Researcher: The target is 5-hydroxyisourate hydrolase from Bacillaceae, with this sequence: MSGKLTTHVLDTSIGRPASGILVELWRYEPKAGEFQKICEGRVKENGRFDKPLLEGTEMRTGRYEMLFHVYDYFQSQEVYQTEPPFYNVIPVSFGIADAAEHYHVPLLIAPGGYSTYRGS

The starting minibinder is: GIRLTIEEAARLLGNPEFAEELIRAILYKNGWFDEDDPGAELFARQLLRHFRRNPEAFYNFLSYWFDANDDDYFEFDFTFRPQ

This is the structural model for those sequences.
Amino acid sequence: MSGKLTTHVLDTSIGRPASGILVELWRYEPKAGEFQKICEGRVKENGRFDKPLLEGTEMRTGRYEMLFHVYDYFQSQEVYQTEPPFYNVIPVSFGIADAAEHYHVPLLIAPGGYSTYRGS
Amino acid sequence: GIRLTIEEAARLLGNPEFAEELIRAILYKNGWFDEDDPGAELFARQLLRHFRRNPEAFYNFLSYWFDANDDDYFEFDFTFRPQ
């Protein structure tokens, strides 16, 4: 069985899931010398995707980056943000060393702060 | 178990250990973390910090998840802690 990559996003400014925030997933391709986009999607009302971002044969070792579009999310929530905003897109850079493991990368967000860690 | 109305639960911000435990239990019960996730305590503690600076966000958090248990109260068994 292969592992999975998942995320979960909570908007701490309102104490609820960050429903509809856009998340992009990128992987570094050594041959190309650059990151390439693997997928993107919007989390659901519970702050999760219906399916893992990676599963099955899509789980590969390598260098990854998730991009969380927090500025657009907070604009959709009619939350005041400066111009330019303090955060526009929050990148979370991480590695997958074992494609059989589960990787959970949750994010707490507010207009002026974020926290992440590797969950399970 | 202890029964808490949403108003009683909101007042737990003055009792950090109980508030943190309640936050963690709500997160587990509503599927934010797998059982025994080692980061759940850290996540709950970070949420408590935010909620203590913004009690309205804590009330919103409770109201969002309170419906998953009961209309009028949240029944919860706090973990034994030597005091």

Modeller: Every structure and binding outcome here is a prediction, with no measured affinity behind it.

Researcher: Is there any binding benefit from Trp32Tyr/Phe33Ile?

Modeller: Yes, a predicted benefit, making this the running best. In a binder loop, Trp32 lies against target His8, Val9, Leu10 and Pro17, hydrogen-bonding to His8 through the backbone. The smaller tyrosine covers His8 and Leu10 and makes a side-chain hydrogen bond to His8. Ile33 takes over phenylalanine's contact with target Tyr117. Either substitution could be responsible.

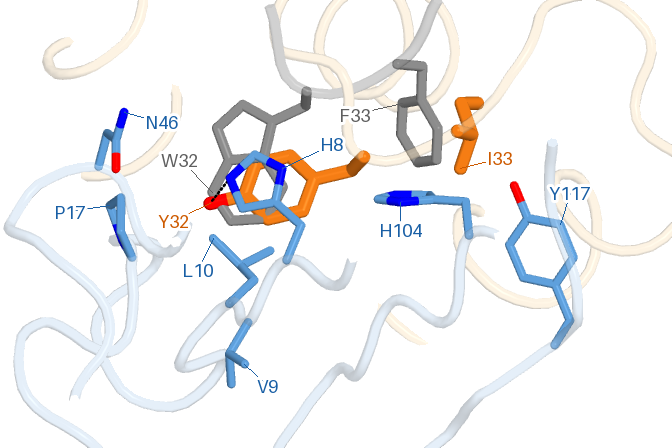
Trp32Tyr/Phe33Ile near target His8, Leu10 and Tyr117, with old side chains gray, new ones orange and target residues blue. Only one of the repeated predictions is pictured each time, with dashes for its possible hydrogen bonds; only those that persist from model to model count as bonds in the text.

Researcher: What is the impact of Phe43Val/Phe61Leu on binding strength?

Modeller: Predicted strength decreases, and the running best stays. From helix 3, binder Phe43 spans target Pro106, Leu108 and Ser115 through Tyr117, while Phe61 in helix 4 meets target Leu10 and Gly15. Smaller side chains may leave these surfaces underfilled, but the candidate has no reliable placement to show it.

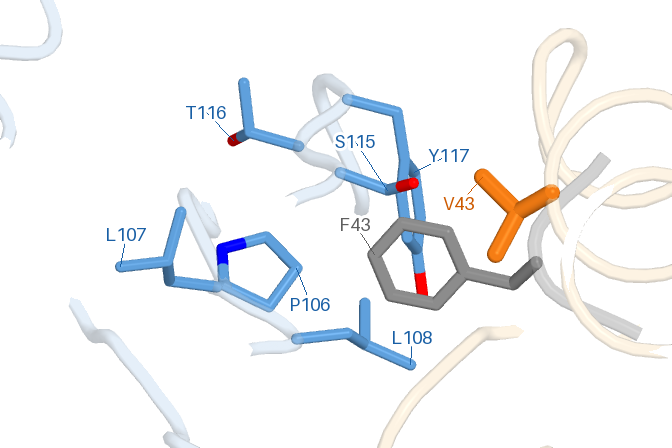
Phe43Val beside target Pro106, Leu108 and Tyr117.

Researcher: How does Ala57Tyr change binding?

Modeller: It erodes predicted binding and is dropped. Binder Ala57, in helix 4, rests against target Ile14. With tyrosine the binding mode becomes uncertain, suggesting too little room for a ring.

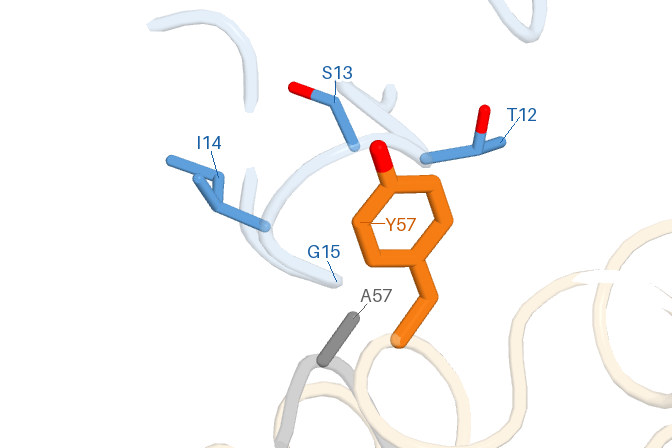
Ala57Tyr beside target Ser13 and Ile14.

Researcher: Would Leu27Phe/Asp34Phe bind weaker than the running best, or stronger?

Modeller: Much weaker, the prediction says, so neither is kept. Binder Leu27 in helix 2 has no consistent target contact, while loop residue Asp34 hydrogen-bonds to target Ser120. Phenylalanine cannot supply those side-chain bonds, but without a trustworthy pose, disruption within the binder is also possible.

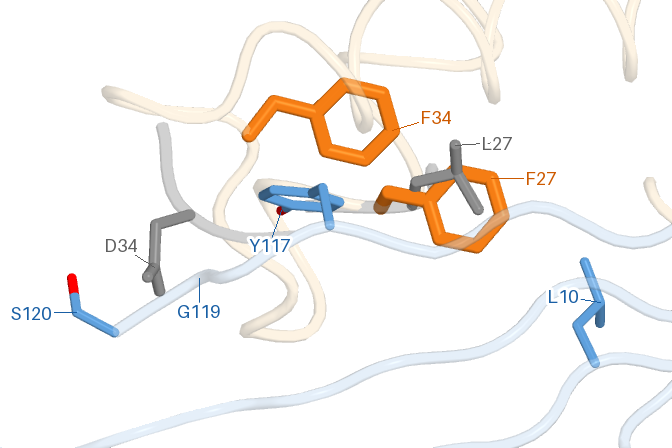
Leu27Phe/Asp34Phe laid onto the earlier design's pose, with target Leu10, Tyr117 and Ser120.

Researcher: Does Asn30Leu bring any benefit?

Modeller: Yes, a large predicted one, and it becomes the running best. Binder Asn30 in helix 2 has a backbone hydrogen bond to target Arg48, whereas leucine only grazes His8 and Arg48. Binder Tyr32 gains contact with target Val9. That hardly explains the size of the gain; perhaps leucine steadies the adjoining loop.

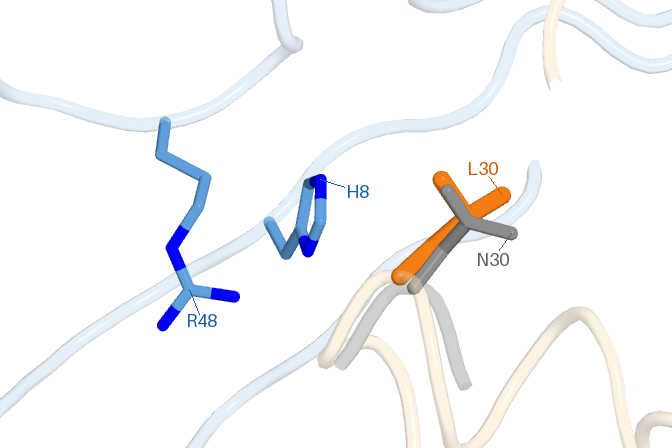
Asn30Leu near target His8 and Arg48.

Researcher: What does Asp34Gly/Gly39Ala do to binding strength?

Modeller: It lowers it in the prediction, so the running best stands. Binder Ala39 in helix 3 meets target Tyr117 more fully than glycine does, but Gly34 gives up aspartate's hydrogen bonds to target Ser120. That loss, or a more flexible loop, may outweigh the added contact.

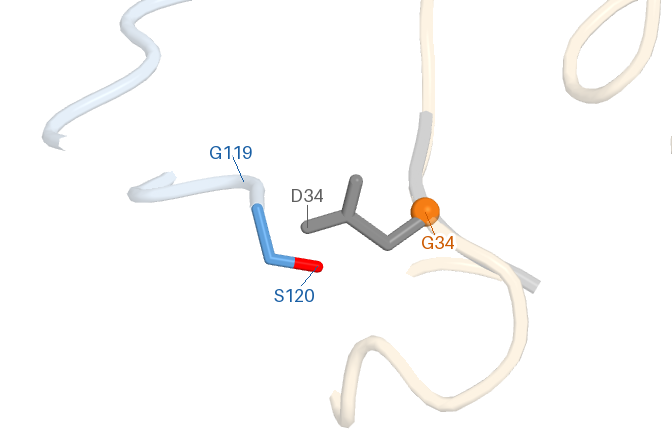
Asp34Gly near target Gly119 and Ser120.

Researcher: Briefly, how does Ser63Glu/Asp67Glu affect binding?

Modeller: It boosts predicted binding, and both are carried forward. In binder helix 4, Ser63 only brushes target Arg16, and Asp67 has no lasting contact. Both glutamates form salt bridges with that arginine. Aspartate already carries the charge, so at 67 the extra reach seems to matter.

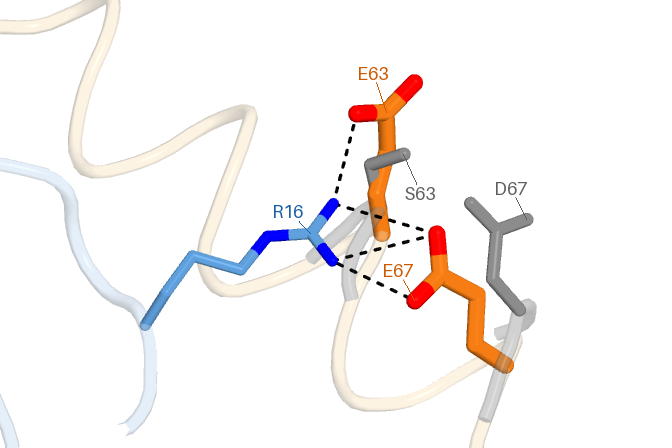
Ser63Glu/Asp67Glu with target Arg16.

Researcher: Would Gln46Glu bind weaker or stronger?

Modeller: Probably neither: it is predicted to be roughly equal and isn't adopted. Binder Gln46 in helix 3 skims target Ser115, while glutamate leans against Leu108. The added charge finds no salt-bridge partner on the target.

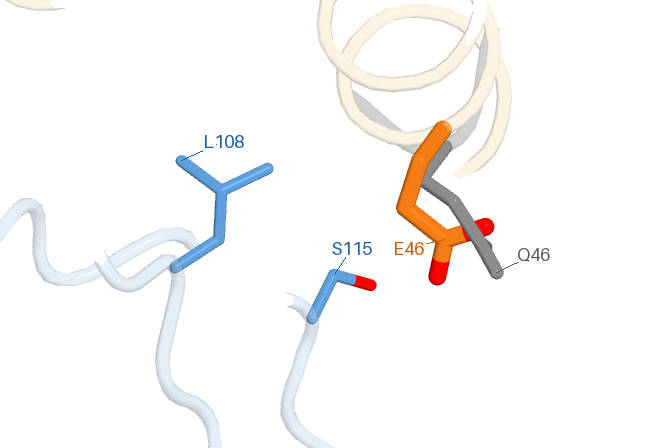
Gln46Glu near target Leu108 and Ser115.

Researcher: Any benefit from Asn60Ile/Tyr64Leu?

Modeller: None. It's a major predicted liability and is discarded. In binder helix 4, Asn60 hydrogen-bonds to the backbone of target Ile14 and, through a backbone bond, to Arg16. Binder Tyr64 covers target Leu10, Arg16 and Pro17. The candidate cannot be placed reliably, plausibly because it lacks the amide, the broad ring or both.

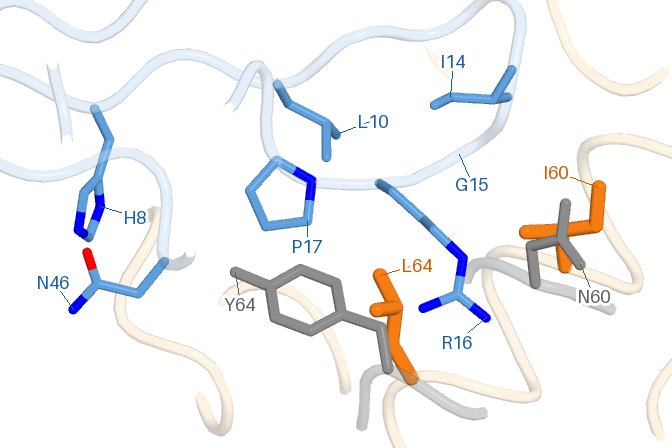
Asn60Ile/Tyr64Leu near target Ile14, Arg16 and Pro17.

Researcher: What impact does Tyr32Trp/Glu67Asp have?

Modeller: Predicted binding strength falls sharply, so the running best keeps both residues. Tryptophan still covers target His8, Val9 and Leu10 but loses tyrosine's hydrogen bond to His8. The shorter Asp67 no longer bridges to target Arg16, and binder Gly31 and Phe61 lose contacts with target His104 and Leu10, respectively. The two reversions' effects can't be separated.

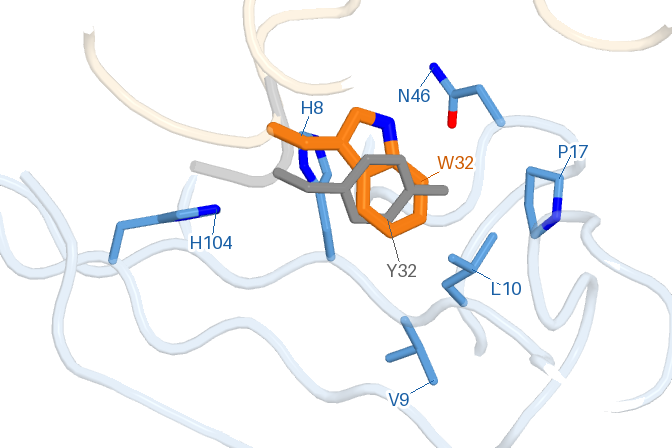
Tyr32Trp beside target His8, Leu10 and His104.

Researcher: How does His50Arg alter binding?

Modeller: It improves predicted binding and gives a new running best. Binder His50 in helix 3 sits against target Thr12. Arginine keeps that contact and adds a hydrogen bond to the threonine. Its long, flexible donor side chain apparently suits this site, even though binder Phe43 loses touch with target Leu107 and Ser115.

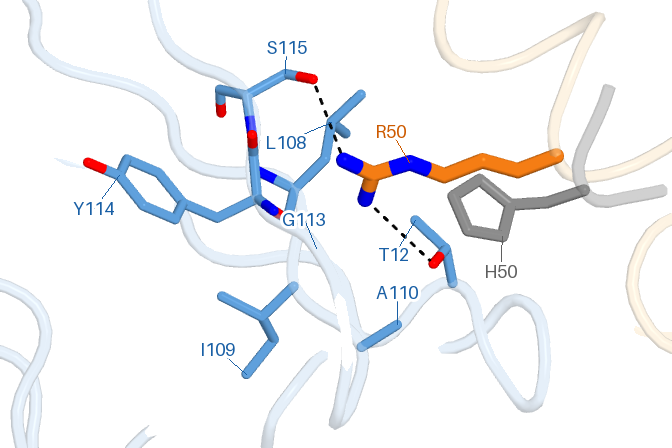
His50Arg near target Thr12, Leu108 and Ser115.

Researcher: Would Ala57Gln come out weaker than the running best, or stronger?

Modeller: Far weaker, by prediction, so alanine stays. Glutamine trades alanine's contact with target Ile14 for contact with Ser13 and a hydrogen bond to its backbone. Binder Asn54 meanwhile loses its own bond to that backbone. As with tyrosine, a larger residue seems to fit poorly.

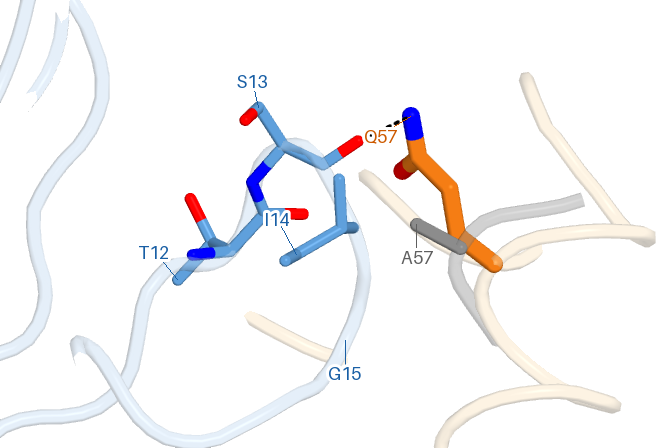
Ala57Gln beside target Ser13 and Ile14.

Researcher: Is anything gained from Tyr32Pro/Phe51His?

Modeller: No, a heavy loss is predicted, and the pair is set aside. Proline lacks the ring and hydroxyl that binder Tyr32 presents to target His8 through Leu10, and could distort the backbone that bonds to His104. Histidine puts a polar ring where Phe51 in helix 3 meets target Gly15. No dependable pose emerges, so these explanations are tentative.

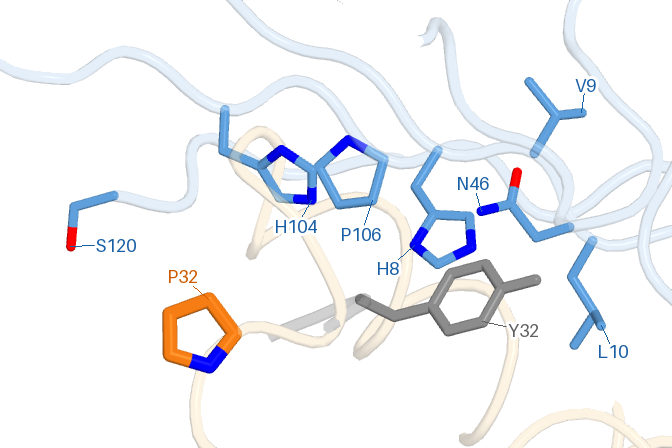
Tyr32Pro laid onto the earlier design's pose, near target His8, Leu10 and His104.

Researcher: What is the effect of Leu47Ala on binding strength?

Modeller: Predicted strength is essentially unaffected, and leucine is retained. Binder Leu47 in helix 3 touches target Leu10, Thr12 and Leu108, while alanine scarcely reaches Leu108. Binder Glu63 also loses its salt bridge. New contacts from binder Phe43 to target Leu107 and Ser115, and from binder Asp34 to target Tyr117, may compensate.

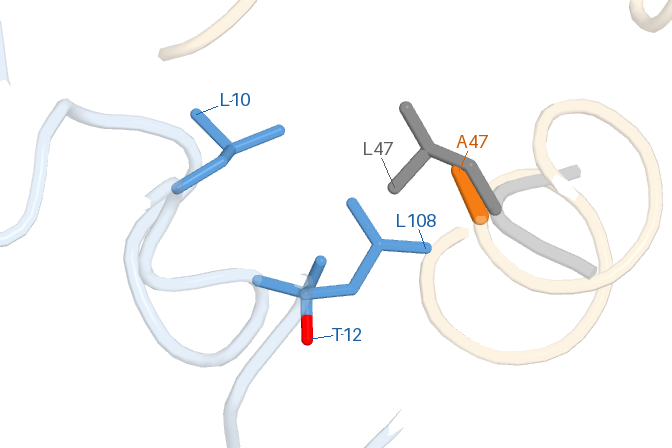
Leu47Ala near target Leu10, Thr12 and Leu108.

Researcher: How does Leu30Asn/Ala57Trp change things?

Modeller: It severely erodes predicted binding, with no credible pose, and is dropped. Binder Asn30 undoes a substitution that helped on its own, and Trp57 puts a bulky ring where alanine meets target Ile14. Both are plausible causes.

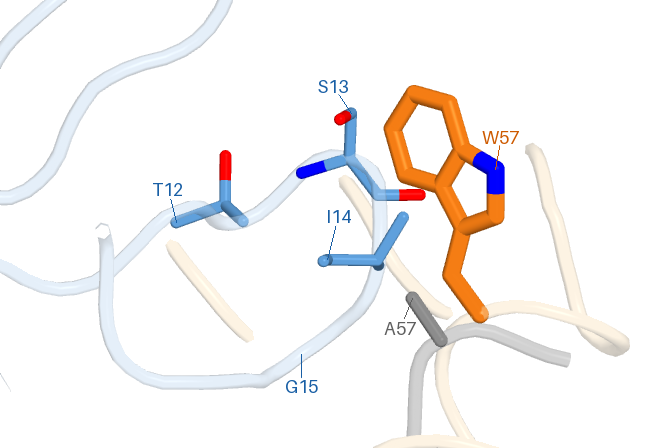
Ala57Trp beside target Ser13 and Ile14.

Researcher: Would Asp34Gln/Tyr64Asp bind weaker or stronger?

Modeller: Much weaker, most likely, leaving the running best unchanged. Binder Asp34 by now only skims target Tyr117 and Ser120, and glutamine settles against Ser120. Asp64 forms a salt bridge with target Arg16, but tyrosine's contact with Pro17 disappears, as does binder Glu67's bridge. Another acid appears to compete for the arginine while sacrificing ring contact.

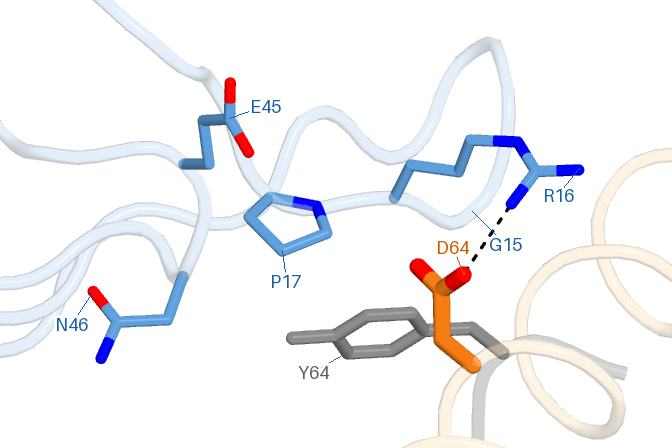
Tyr64Asp beside target Arg16 and Pro17.

Researcher: Any binding benefit from Tyr32Glu/Asn60Gly?

Modeller: None. The predicted penalty is large, and neither is kept. Binder Glu32 hydrogen-bonds to target His8 and His104 and bridges to Arg48, but leaves Val9 and Leu10 uncovered. Gly60 loses asparagine's bonds to target Ile14 and Arg16, and may loosen its helix. The new polar contacts don't seem to offset these losses.

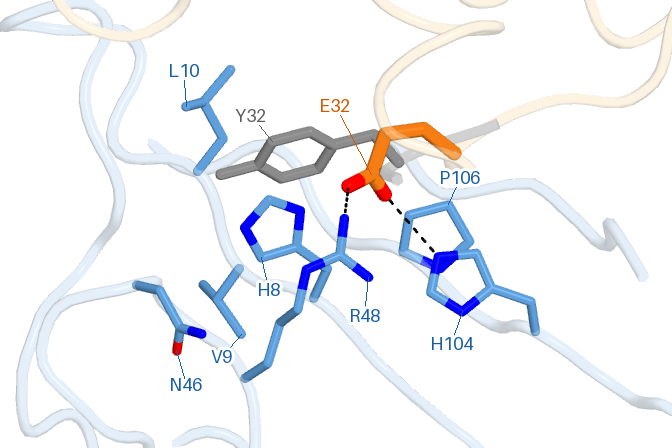
Tyr32Glu near target His8, Arg48 and His104.

Researcher: What impact does Ile26Leu have on binding strength?

Modeller: Little or none is predicted, so isoleucine stays. Neither residue at this position in binder helix 2 makes consistent contact with the target, and the two are similarly hydrophobic.

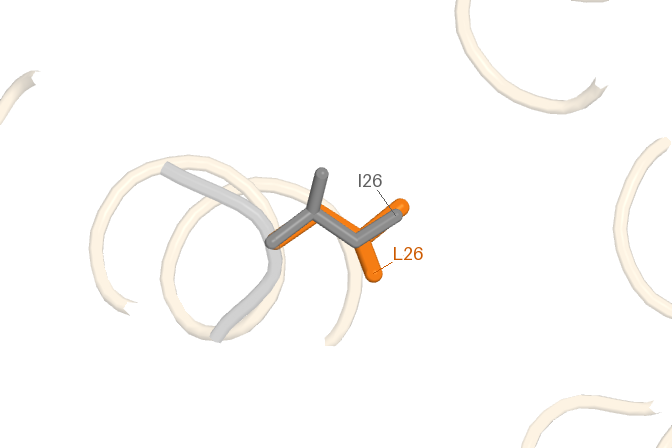
Ile26Leu, with no target residue close enough to be drawn.

Researcher: Which design is best overall?

Modeller: The one carrying Asn30Leu/Trp32Tyr/Phe33Ile/His50Arg/Ser63Glu/Asp67Glu, which has a confidently modelled interface and is predicted to bind far better than the start: GIRLTIEEAARLLGNPEFAEELIRAILYKLGYIDEDDPGAELFARQLLRRFRRNPEAFYNFLEYWFEANDDDYFEFDFTFRPQ

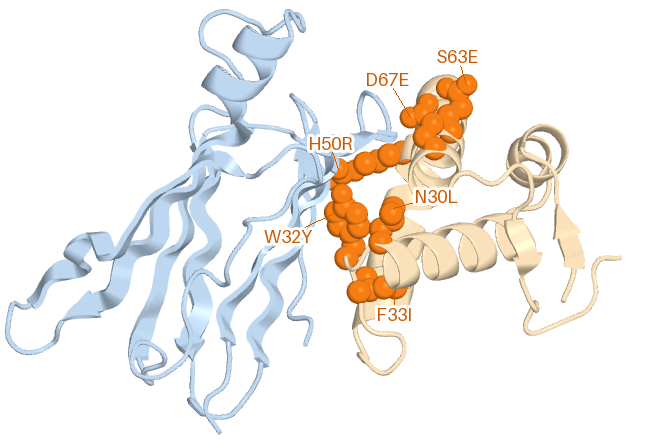
The whole final complex, with the target pale blue, the binder pale orange and side chains that differ from the start as orange spheres.

Researcher: What does this target want from a binder?

Modeller: The predictions favor aromatic contact supported by well-placed polar groups. On the binder, that means Tyr32 against target His8 through Leu10, Phe43 over Pro106, Leu108 and Tyr117, Phe51 and Phe61 by Gly15, and Tyr64 across Arg16 and Pro17. They also favor binder Asn60 bonding to the target's Ile14 backbone, and glutamates at 63 and 67 reaching Arg16. These preferences come from paired substitutions, so individual contributions remain uncertain.

Single substitutions support leucine at binder position 30, arginine at 50 for target Thr12, and a small alanine at 57 against target Ile14. Binder positions 26, 46 and 47 tolerate the changes tried. The predictions argue against enlarging 57, shortening Glu67, or trading the interface's rings for small or charged residues, even when a new salt bridge results.